# Reading a Nanobody Interface on an Ester Cyclase

The surface in question is a patch of mixed character: greasy side chains, exposed backbone, and a cluster of acidic residues along one edge. It belongs to an ester cyclase from a Chloroflexota bacterium, and the binder covering it is a nanobody, a single antibody domain that makes contact mainly through three loops, CDR1 to CDR3. All structures and outcomes here are computed: a prediction model's interface score, not a laboratory assay, decides how each variant fares.

Target sequence: MSIELNKTITRRYFEELWNKSNAALIPDLVAADVTGHVFEGGEQIVQGAELLKQRVGNLRQVYSNANFRVEDQIAEGDRVVVRWTLNATNTGDLMGRKATGKNIAVTGTNTFRIANGKIAEIWVNADDLAELKQLGVSTIQ

Starting nanobody: QVQLQESGGGLVQAGGSLRLSCAASGNIFFFYGTGWYRQAPGKEREFVAAIFRVGVTFYADSVKGRFTISRDNAKNTVYLQMNSLKPEDTAVYYCASDNGVYWGQGTQVTVSS

Predicted starting complex, target first:
């Protein structure tokens, strides 16, 4: 698989799957046994395309107009690194915290491993502190 | 399948303490974190406390200063330490993950006068 085709897959992951909440694309872009590594005060493993589907839906429960802008892509071999910015509006309640109506801008990176023309593994690093601060959360344990 | 299992409920006298645990099994996605809710007979389920990413906590006004939520990532477990318990705290306590996508079966807490 060429690095240009790999970059196309990872761009569609953000622009079509996430930005349009189009979970029907998951089988086309993502392996059924995909492994996600989410770093959020320590690593969590998200195993399987069904959990990815739930994550896509969860974003829209809390944020309207959520849009990932692909800022840059760097590829080598079977890996693609994407630098992105998420812009969204907090219109939904979050774990008992009332919606704030505030706009957020959060930056992050994903590293993707592509196998057999599909995303097989994902590593996500996002600026969770910036998100929480923009929502008015001030206490950190 | 993701399952949340609460434990640690029981009968306690007013002024006493209990510690609830919420253990996760399977591949749990903690995008927004884990929280506790409670439901007294004849009432709607209400928010109690949540722990978000990076350890940020939020509490309902009715429990602030008395309850403490914490998380042990190595054990995939969230705890609710409940101190200075009042009869009004009597309820079934539920843990929920990922903004209410996953719920446990609940654990009864009864606070006697």
């Amino acid at each position: 698989m060429s690095i240009e085709l790999n970059k196309t897959i990872t761009r569609r992951y953000f622009e079509e799957l996430w930005n349009k909440s189009n979970a029907a694309l998951i089988p086309d872009l993502v392996a059924a046994d995909v492994t996600g590594h989410v770093f959020e005060g320590g690593e969590q493993i998200v195993q399987g395309a069904e959990l990815l589907k739930q994550r896509v839906g969860n974003l829209r429960q809390v944020y309207s107009n959520a849009n990932f802008r692909v800022e840059d892509q760097i590829a080598e071999g079977d890996r693609v690194v994407v630098r992105w910015t998420l812009n969204a509006t907090n219109t939904g309640d979050l774990m008992g915290r009332k919606a704030t109506g505030k706009n957020i801008a959060v930056t992050g990176t994903n590293t993707f491993r592509i196998a057999n023309g599909k995303i097989a593994e994902i590593w996500v690093n996002a600026d969770d502190l910036a998100e929480l601060k923009q929502l008015g959360v001030s206490t950190i344990q | 399948q993701v399952q949340l299992q609460e434990s640690g409920g029981g009968l306690v006298q007013a002024g006493g303490s209990l510690r609830l645990s919420c253990a996760a099994s399977g591949n749990i996605f903690f995008f927004y974190g884990t929280g506790w809710y409670r439901q007294a007979p004849g009432k709607e389920r209400e928010f109690v406390a949540a722990i978000f990413r990076v350890g940020v906590t939020f509490y309902a006004d009715s429990v602030k200063g008395r309850f403490t939520i914490s998380r042990d990532n190595a054990k995939n477990t969230v705890y609710l330490q409940m101190n200075s318990l009042k009869p009004e705290d009597t309820a079934v306590y539920y843990c929920a993950s990922d903004n209410g996508v996953y719920w446990g079966q609940g654990t009864q807490v009864t606070v006697s006068s």

Numbering is sequential along each chain. In the starting model, binder residues F29 and F31 lie against target R55, F52 covers L94 and M95, and R53 faces the acidic D128 and E131. This is the first parent sequence; a variant replaces it only if it scores better.

## 1. G33Y and V101L

G33, in CDR1, only grazes target M95, and V101, in CDR3, lightly meets N58 and Q61. Can this surface accommodate more bulk at both places?

The variant is inferior by the score, so the parent sequence stays. The model no longer settles on a reliable placement, leaving no new contacts to read. A large ring replacing glycine may crowd the interface, but the two mutations are not separated.

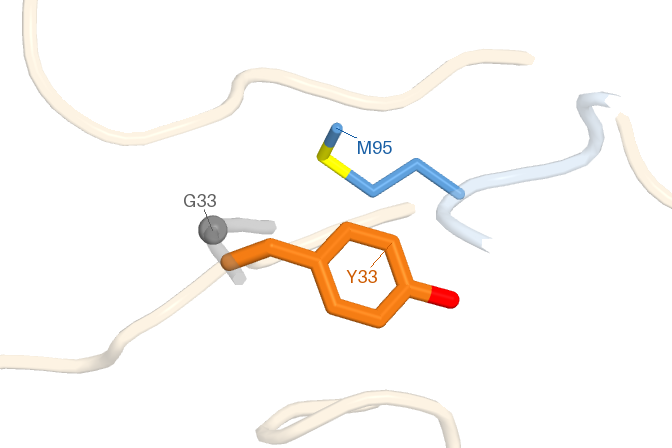
G33Y beside target residue M95, with the old side chain in gray, the new one in orange and the target in blue. These views use one predicted model apiece and draw its polar contacts as dashes; the text goes by what most predictions agree on, which may be fewer bonds.

## 2. R53G

R53, in CDR2, rests on target E40 and forms salt bridges with D128 and E131. What happens when this side chain is removed altogether?

Predicted binding is weaker, and the parent sequence is kept. The binding pose becomes uncertain. As this is a single mutation, the loss belongs to R53G; the likely reason is that glycine offers no positive charge to the acidic residues.

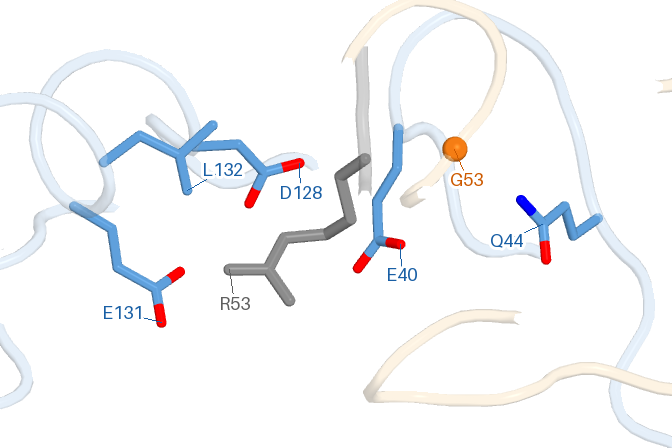
R53G, shown with target residues E40, Q44, D128, E131 and L132.

## 3. Y32H and F58Y

Y32, in CDR1, hydrogen-bonds to the backbone of target N58 and lies against N58, V62 and L94. F58, in CDR2, covers R97. Would a smaller ring at 32 and an added hydroxyl at 58 matter?

The score hardly moves, so the parent sequence remains. H32 keeps only L94, while Y58 still covers R97. F52 gains L132, which perhaps offsets some of the lost contact.

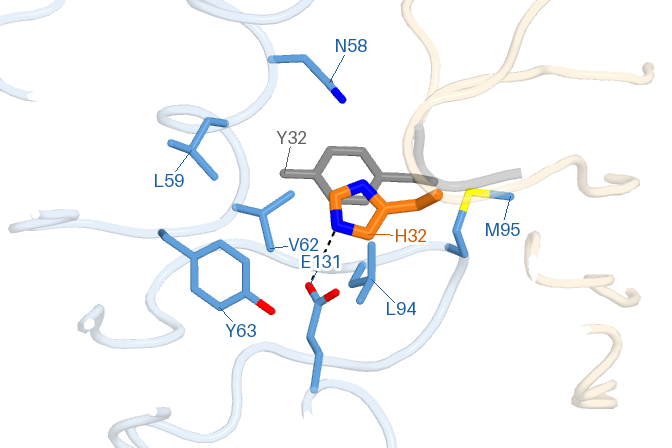
Y32H, shown with target residues N58, L59, V62, Y63, L94, M95 and E131.

## 4. Y32W

The same tyrosine, still touching N58, V62 and L94, now becomes tryptophan. Does a larger aromatic side chain fit here?

The modelled interaction gets stronger, and Y32W is carried forward in the new parent sequence. W32 reaches N58, L59, V62, Y63 and L94, and hydrogen-bonds to E131. The wider aromatic surface probably suits this largely greasy stretch, even though R53 loses its salt bridge with E131.

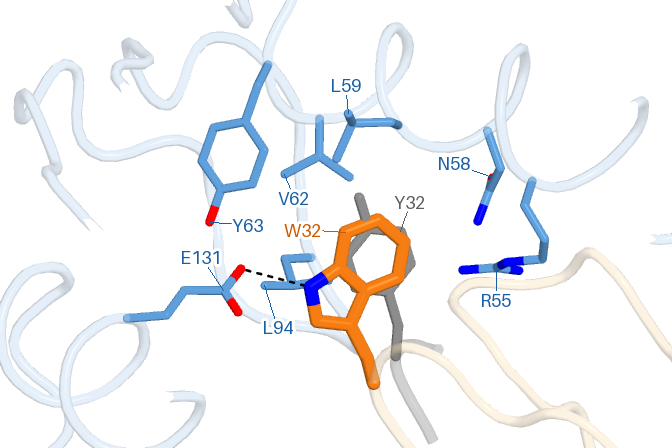
Y32W, shown with target residues R55, N58, L59, V62, Y63, L94 and E131.

## 5. F31L and V54F

F31, in CDR1, lies against target R55 and L59; V54, in CDR2, touches E40, D128 and L129. Is it useful to trade the aromatic ring at one position for a new one at the other?

By the score, the variant is level with the parent sequence, which stays. L31 meets N58 and L59, while F54 meets E40, G41, D128 and L132. R53 regains E131, but W32 loses its hydrogen bond there, so gains and losses may roughly cancel.

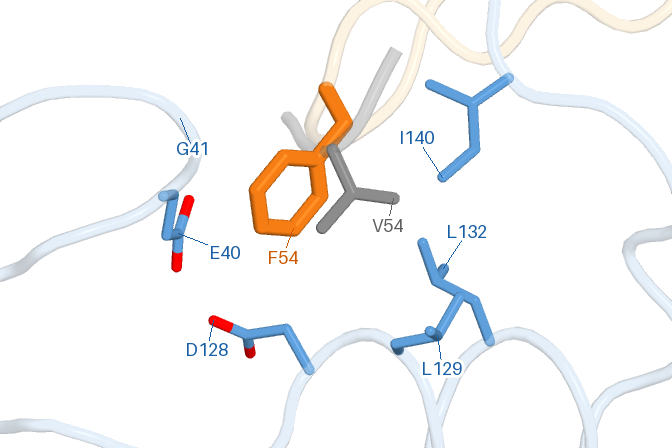
V54F, shown with target residues E40, G41, D128, L129, L132 and I140.

## 6. V54L and V56A

V54 again starts on E40, D128 and L129. Its neighbor V56 lies against L132, V137, T139 and I140. Can extra length at 54 pay for a trimmed side chain at 56?

Predicted affinity is essentially unchanged, and the parent sequence stays. L54 adds L132 to its contacts, whereas A56 makes only faint ones. The added greasy surface at one position may compensate for the loss at the other.

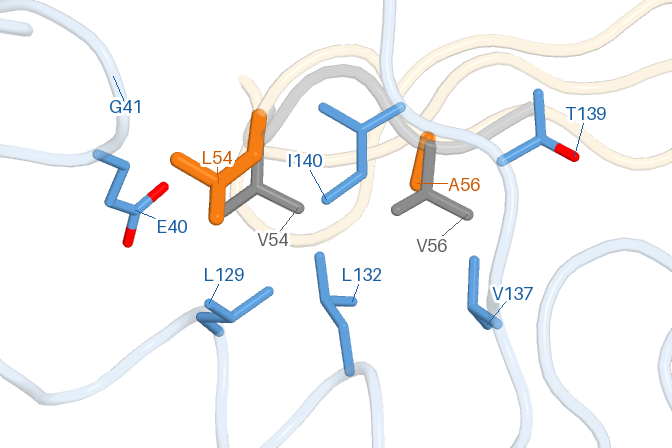
V54L and V56A, shown with target residues E40, G41, L129, L132, V137, T139 and I140.

## 7. F31L, A50F, R53Q and T57V

F31 touches R55 and L59, A50 sits on M95, R53 contacts V38 and E40 and pairs with D128, and T57 meets Q141. How does the interface respond when all four change?

This variant is far inferior by the score, so the parent sequence is retained. The model gives no dependable pose. Glutamine cannot replace arginine's charge, a plausible contributor given the result for R53G, but the shares of the four mutations remain unknown.

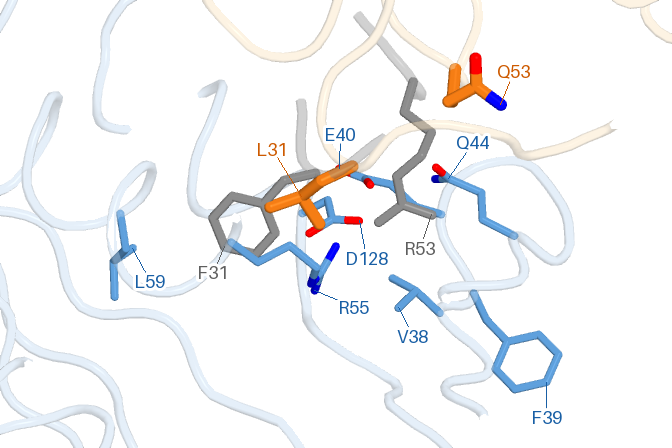
R53Q and F31L, shown with target residues V38, F39, E40, Q44, R55, L59 and D128.

## 8. F30G, F58T, V101I and Y102L

F30, in CDR1, uses its backbone to hydrogen-bond to Q44. F58 covers G96 and R97, V101 touches N58, and Y102 rests on L51. Can the binder give up three aromatic rings here while V101 grows slightly?

The variant is superior by the score, and all four mutations join the parent sequence. I101 now reaches R55 as well as N58, and T58 keeps R97. G30 touches Q44 only lightly, and L102 has no steady partner. These contacts don't fully explain the improvement, and no single mutation can claim it.

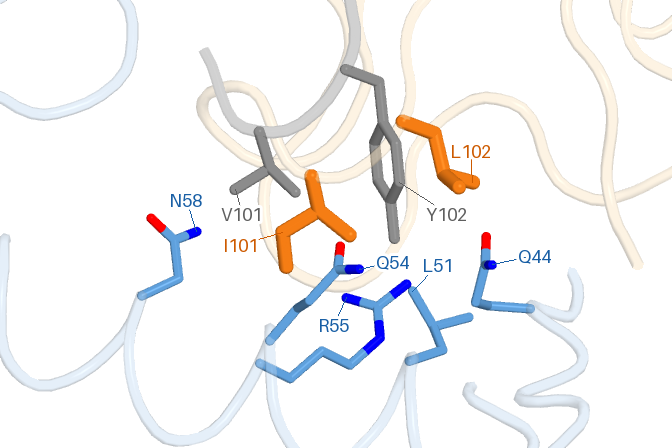
V101I and Y102L, shown with target residues Q44, L51, Q54, R55 and N58.

## 9. I101T

I101, in CDR3, lies against R55 and N58. Does the position need a greasy side chain, or will a small polar one serve?

Predicted binding holds steady, so the parent sequence stays. T101 still touches R55 and forms a hydrogen bond with N58, though the backbone of D98 loses its own bond to N58. One polar contact seems to stand in for another.

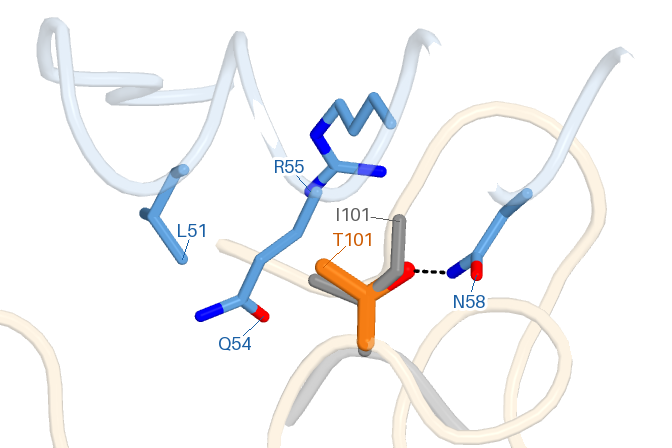
I101T, shown with target residues L51, Q54, R55 and N58.

## 10. N27D, F31M, A50W and N99T

N27, in CDR1, hydrogen-bonds to the backbone of E43. F31 touches V38 and R55, A50 sits on M95, and N99, in CDR3, hydrogen-bonds to the backbone of D93 and M95. Can these four sites be remodelled together?

Predicted binding is much weaker, and the parent sequence stands. The pose shifts. D27 gains a salt bridge with R55, but T99 has contacts only with V62 and L94. Losing N99's polar links may contribute, though the mutations are not isolated.

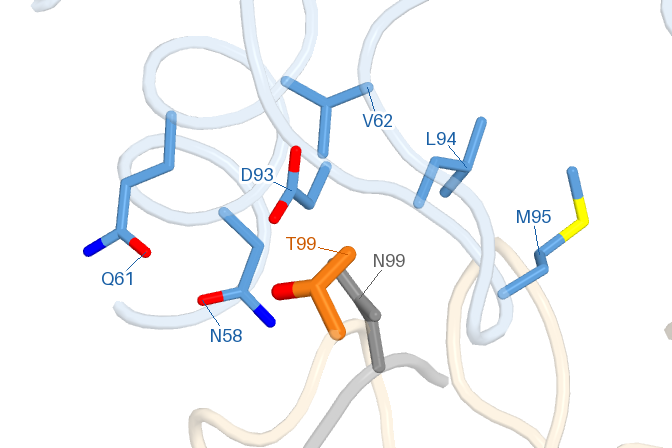
N99T, shown with target residues N58, Q61, V62, D93, L94 and M95.

## 11. N27G, F29V, G35R and I101K

N27 again bonds to the backbone of E43, and I101 touches R55 and N58. F29 has no steady partner, and G35 only skims M95. What do two new positive charges and two smaller side chains do?

The variant is expected to reduce affinity greatly, so the parent sequence stays. No trustworthy pose emerges. K101 would place a positive charge near target R55, a possible source of repulsion, but any of the four could matter.

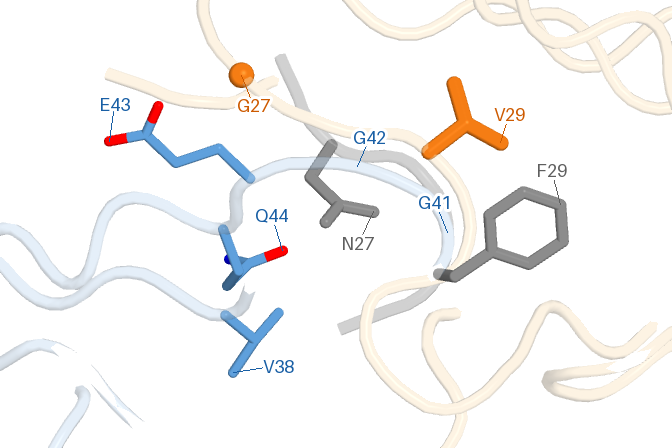
N27G and F29V laid onto the earlier design's pose, with target residues V38, G41, G42, E43 and Q44.

## 12. F31L, W32L, T58N and N99G

F31 touches V38 and R55. W32 covers L59, V62, L94 and M95 and hydrogen-bonds to E131. T58 meets R97, and N99 bonds to the backbone of D93 and M95. Can leucines replace both rings while 58 and 99 also change?

The modelled interaction becomes far weaker, and the parent sequence is kept. The pose moves. L31 retains its partners and N58 bonds to the backbone of M95 and G96, but L32 keeps only L94 and G99 merely skims M95. The lost aromatic surface at 32 is one likely factor among several.

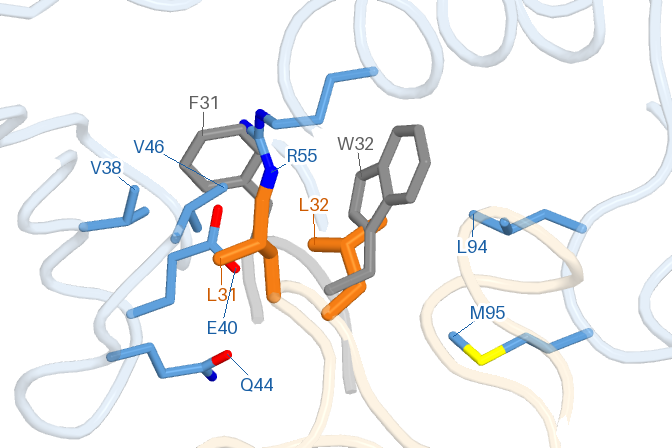
W32L and F31L, shown with target residues V38, E40, Q44, V46, R55, L94 and M95.

## 13. G30K, R53T, D98Y and I101R

G30 lightly touches Q44, and R53 pairs with D128. D98, in CDR3, forms a salt bridge with R55, while I101 lies against R55 and N58. What follows when charges are added at two sites and removed at two others?

The variant is far inferior by the score, and the parent sequence remains. The predicted placement is unreliable. The mutations remove both of these salt-bridging side chains, which may help explain the loss, but the effects can't be divided.

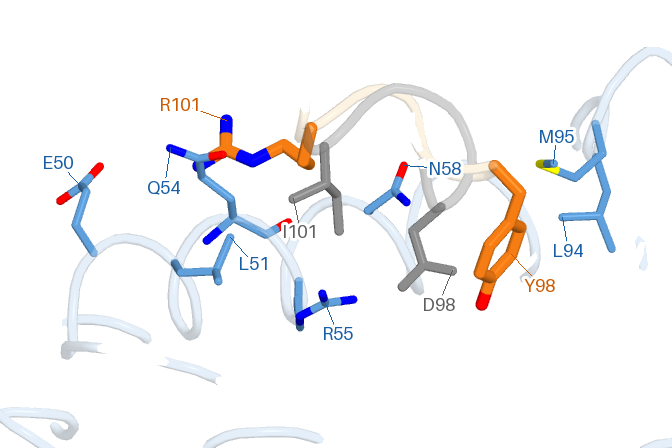
D98Y and I101R laid onto the earlier design's pose, with target residues E50, L51, Q54, R55, N58, L94 and M95.

## 14. N27Y, I51F, R53E and V56S

N27 bonds to the backbone of E43, I51 brushes M95, R53 pairs with D128, and V56 rests on L132 and V137. Does reversing the charge at 53 work alongside these changes?

Predicted binding is weaker, so the parent sequence stays. Y27 lies against Q44 and I45, and S56 bonds to the backbone of S138, but F51 finds no lasting contact. E53 sits near E40 and D128, where like charges probably repel.

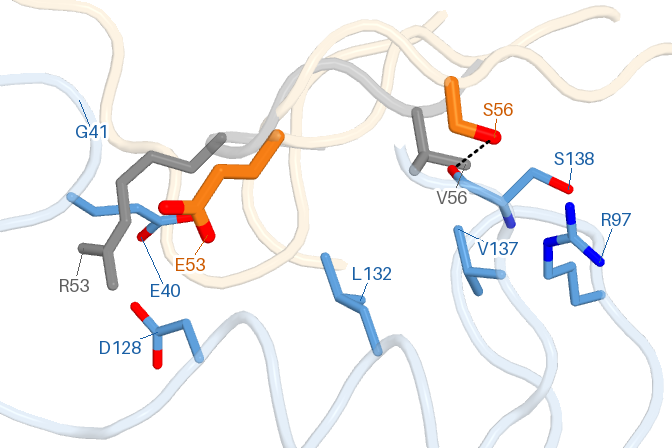
R53E and V56S, shown with target residues E40, G41, R97, D128, L132, V137 and S138.

## 15. F31T and V54L

F31 touches V38 and R55, while V54 has slight contact with D128, L129 and L132. Can a fuller side chain at 54 make up for a small polar one at 31?

The variant is inferior by the score, and the parent sequence is retained. L54 makes firmer contact with its three partners, yet T31 only grazes R55. The lost aromatic surface at 31 is the more likely cost, though the pair is not separated.

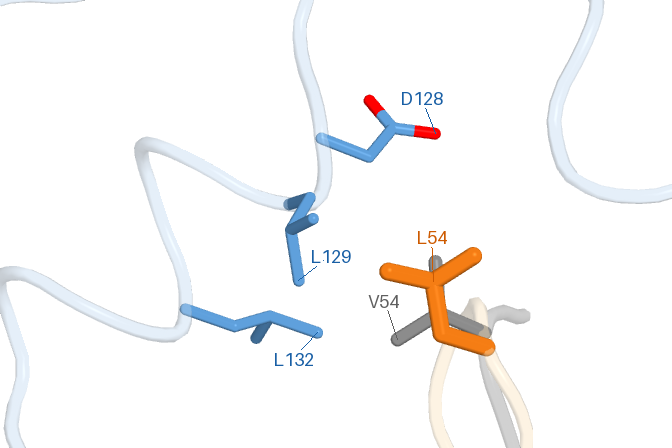
V54L, shown with target residues D128, L129 and L132.

## 16. V56A, N99G, I101L and L102Y

V56 covers L132 and V137, N99 bonds to the backbone of D93 and M95, I101 touches R55 and N58, and L102 has no steady partner. Does reshaping CDR3 balance the smaller side chains at 56 and 99?

There is no real change in predicted affinity, and the parent sequence stays. L101 reaches L51, Q54, R55 and N58, and Y102 rests on L51. A56 meets I140, while G99 barely contacts M95. The broader CDR3 contact may offset what is lost.

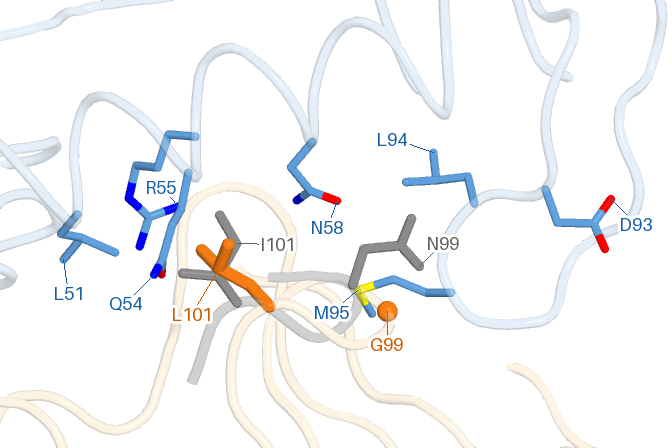
I101L and N99G, shown with target residues L51, Q54, R55, N58, D93, L94 and M95.

## 17. N99S

N99 hydrogen-bonds to the backbone of D93 and M95 and lies against L94. Is a shorter polar side chain enough?

The score is about even, so the parent sequence remains. S99 keeps the bond to the backbone of M95 but not the one to D93. Retaining some polarity may be sufficient here.

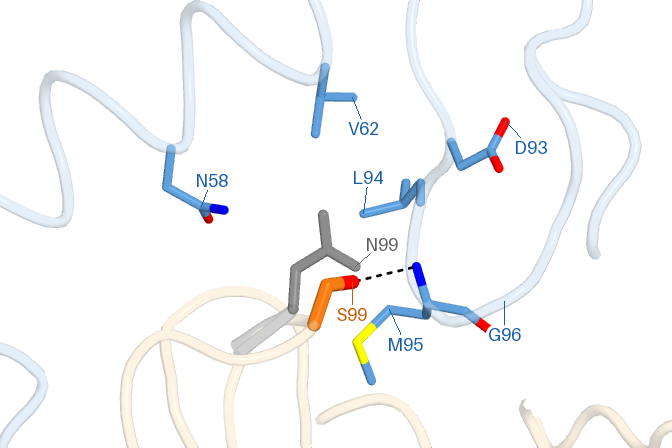
N99S, shown with target residues N58, V62, D93, L94, M95 and G96.

## 18. W32N and D98R

W32 covers L59, V62, L94 and M95 and hydrogen-bonds to E131. D98 pairs with R55. Can the binder exchange its broad ring for a small polar side chain while reversing the charge at 98?

The modelled interaction gets stronger, and both mutations enter the parent sequence. The pose shifts: N32 hydrogen-bonds to E131 and the backbone of D128, while R98 lies against L94 and forms a salt bridge with E131. Positive charge near the acidic edge probably helps, but the two mutations share the credit.

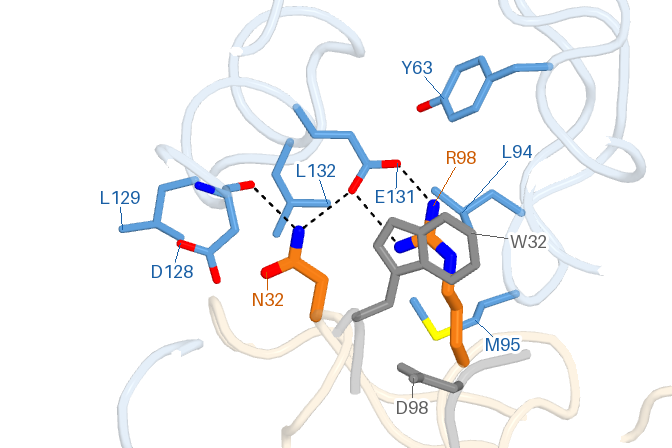
W32N and D98R, shown with target residues Y63, L94, M95, D128, L129, E131 and L132.

## What this target wants from a binder

The parent sequence after W32N and D98R is the best overall, and its predicted binding is far stronger than the starting design's.

Final nanobody: QVQLQESGGGLVQAGGSLRLSCAASGNIFGFNGTGWYRQAPGKEREFVAAIFRVGVTTYADSVKGRFTISRDNAKNTVYLQMNSLKPEDTAVYYCASRNGILWGQGTQVTVSS

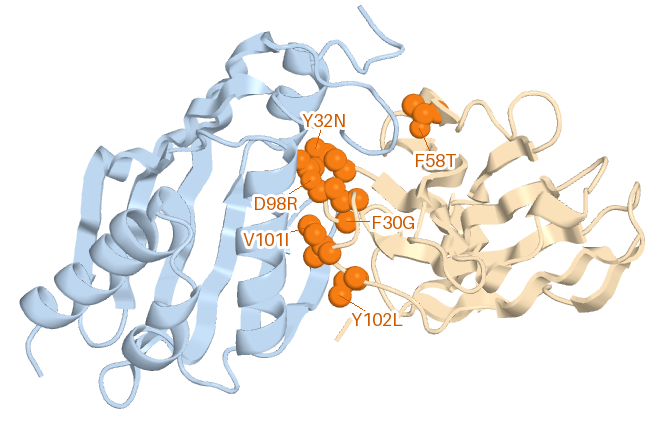
The whole final complex, with the target in pale blue, the binder in pale orange and the side chains that differ from the start as orange spheres.

The predictions favor a positive charge facing the acidic edge. R53 is the clearest case: glycine alone weakens the score, and variants carrying glutamine, threonine or glutamate there also lose, though in company. R98 adds a second positive charge, supported only together with N32.

Position 32 depends on its surroundings. Tryptophan beats tyrosine in the earlier pose, while asparagine works with R98 in the shifted one; leucine appears only in a losing combination.

Around L94, M95, L132 and V137, F52 and V54 supply greasy contact. Leucine or phenylalanine at 54 brings no demonstrated gain, and alanine at 56 appears tolerable. An aromatic side chain at 31 looks sensible, although leucine there once breaks even.

At 99, a polar side chain can reach the exposed backbone; serine matches asparagine, and even glycine is tolerated in one combination. Position 101 accepts isoleucine or threonine, whereas lysine and arginine occur only in variants that lose badly.

What to avoid, then, is losing or reversing the charge at 53. More tentatively, avoid bulk at 33 and 50, and positive charge at 101 near target R55.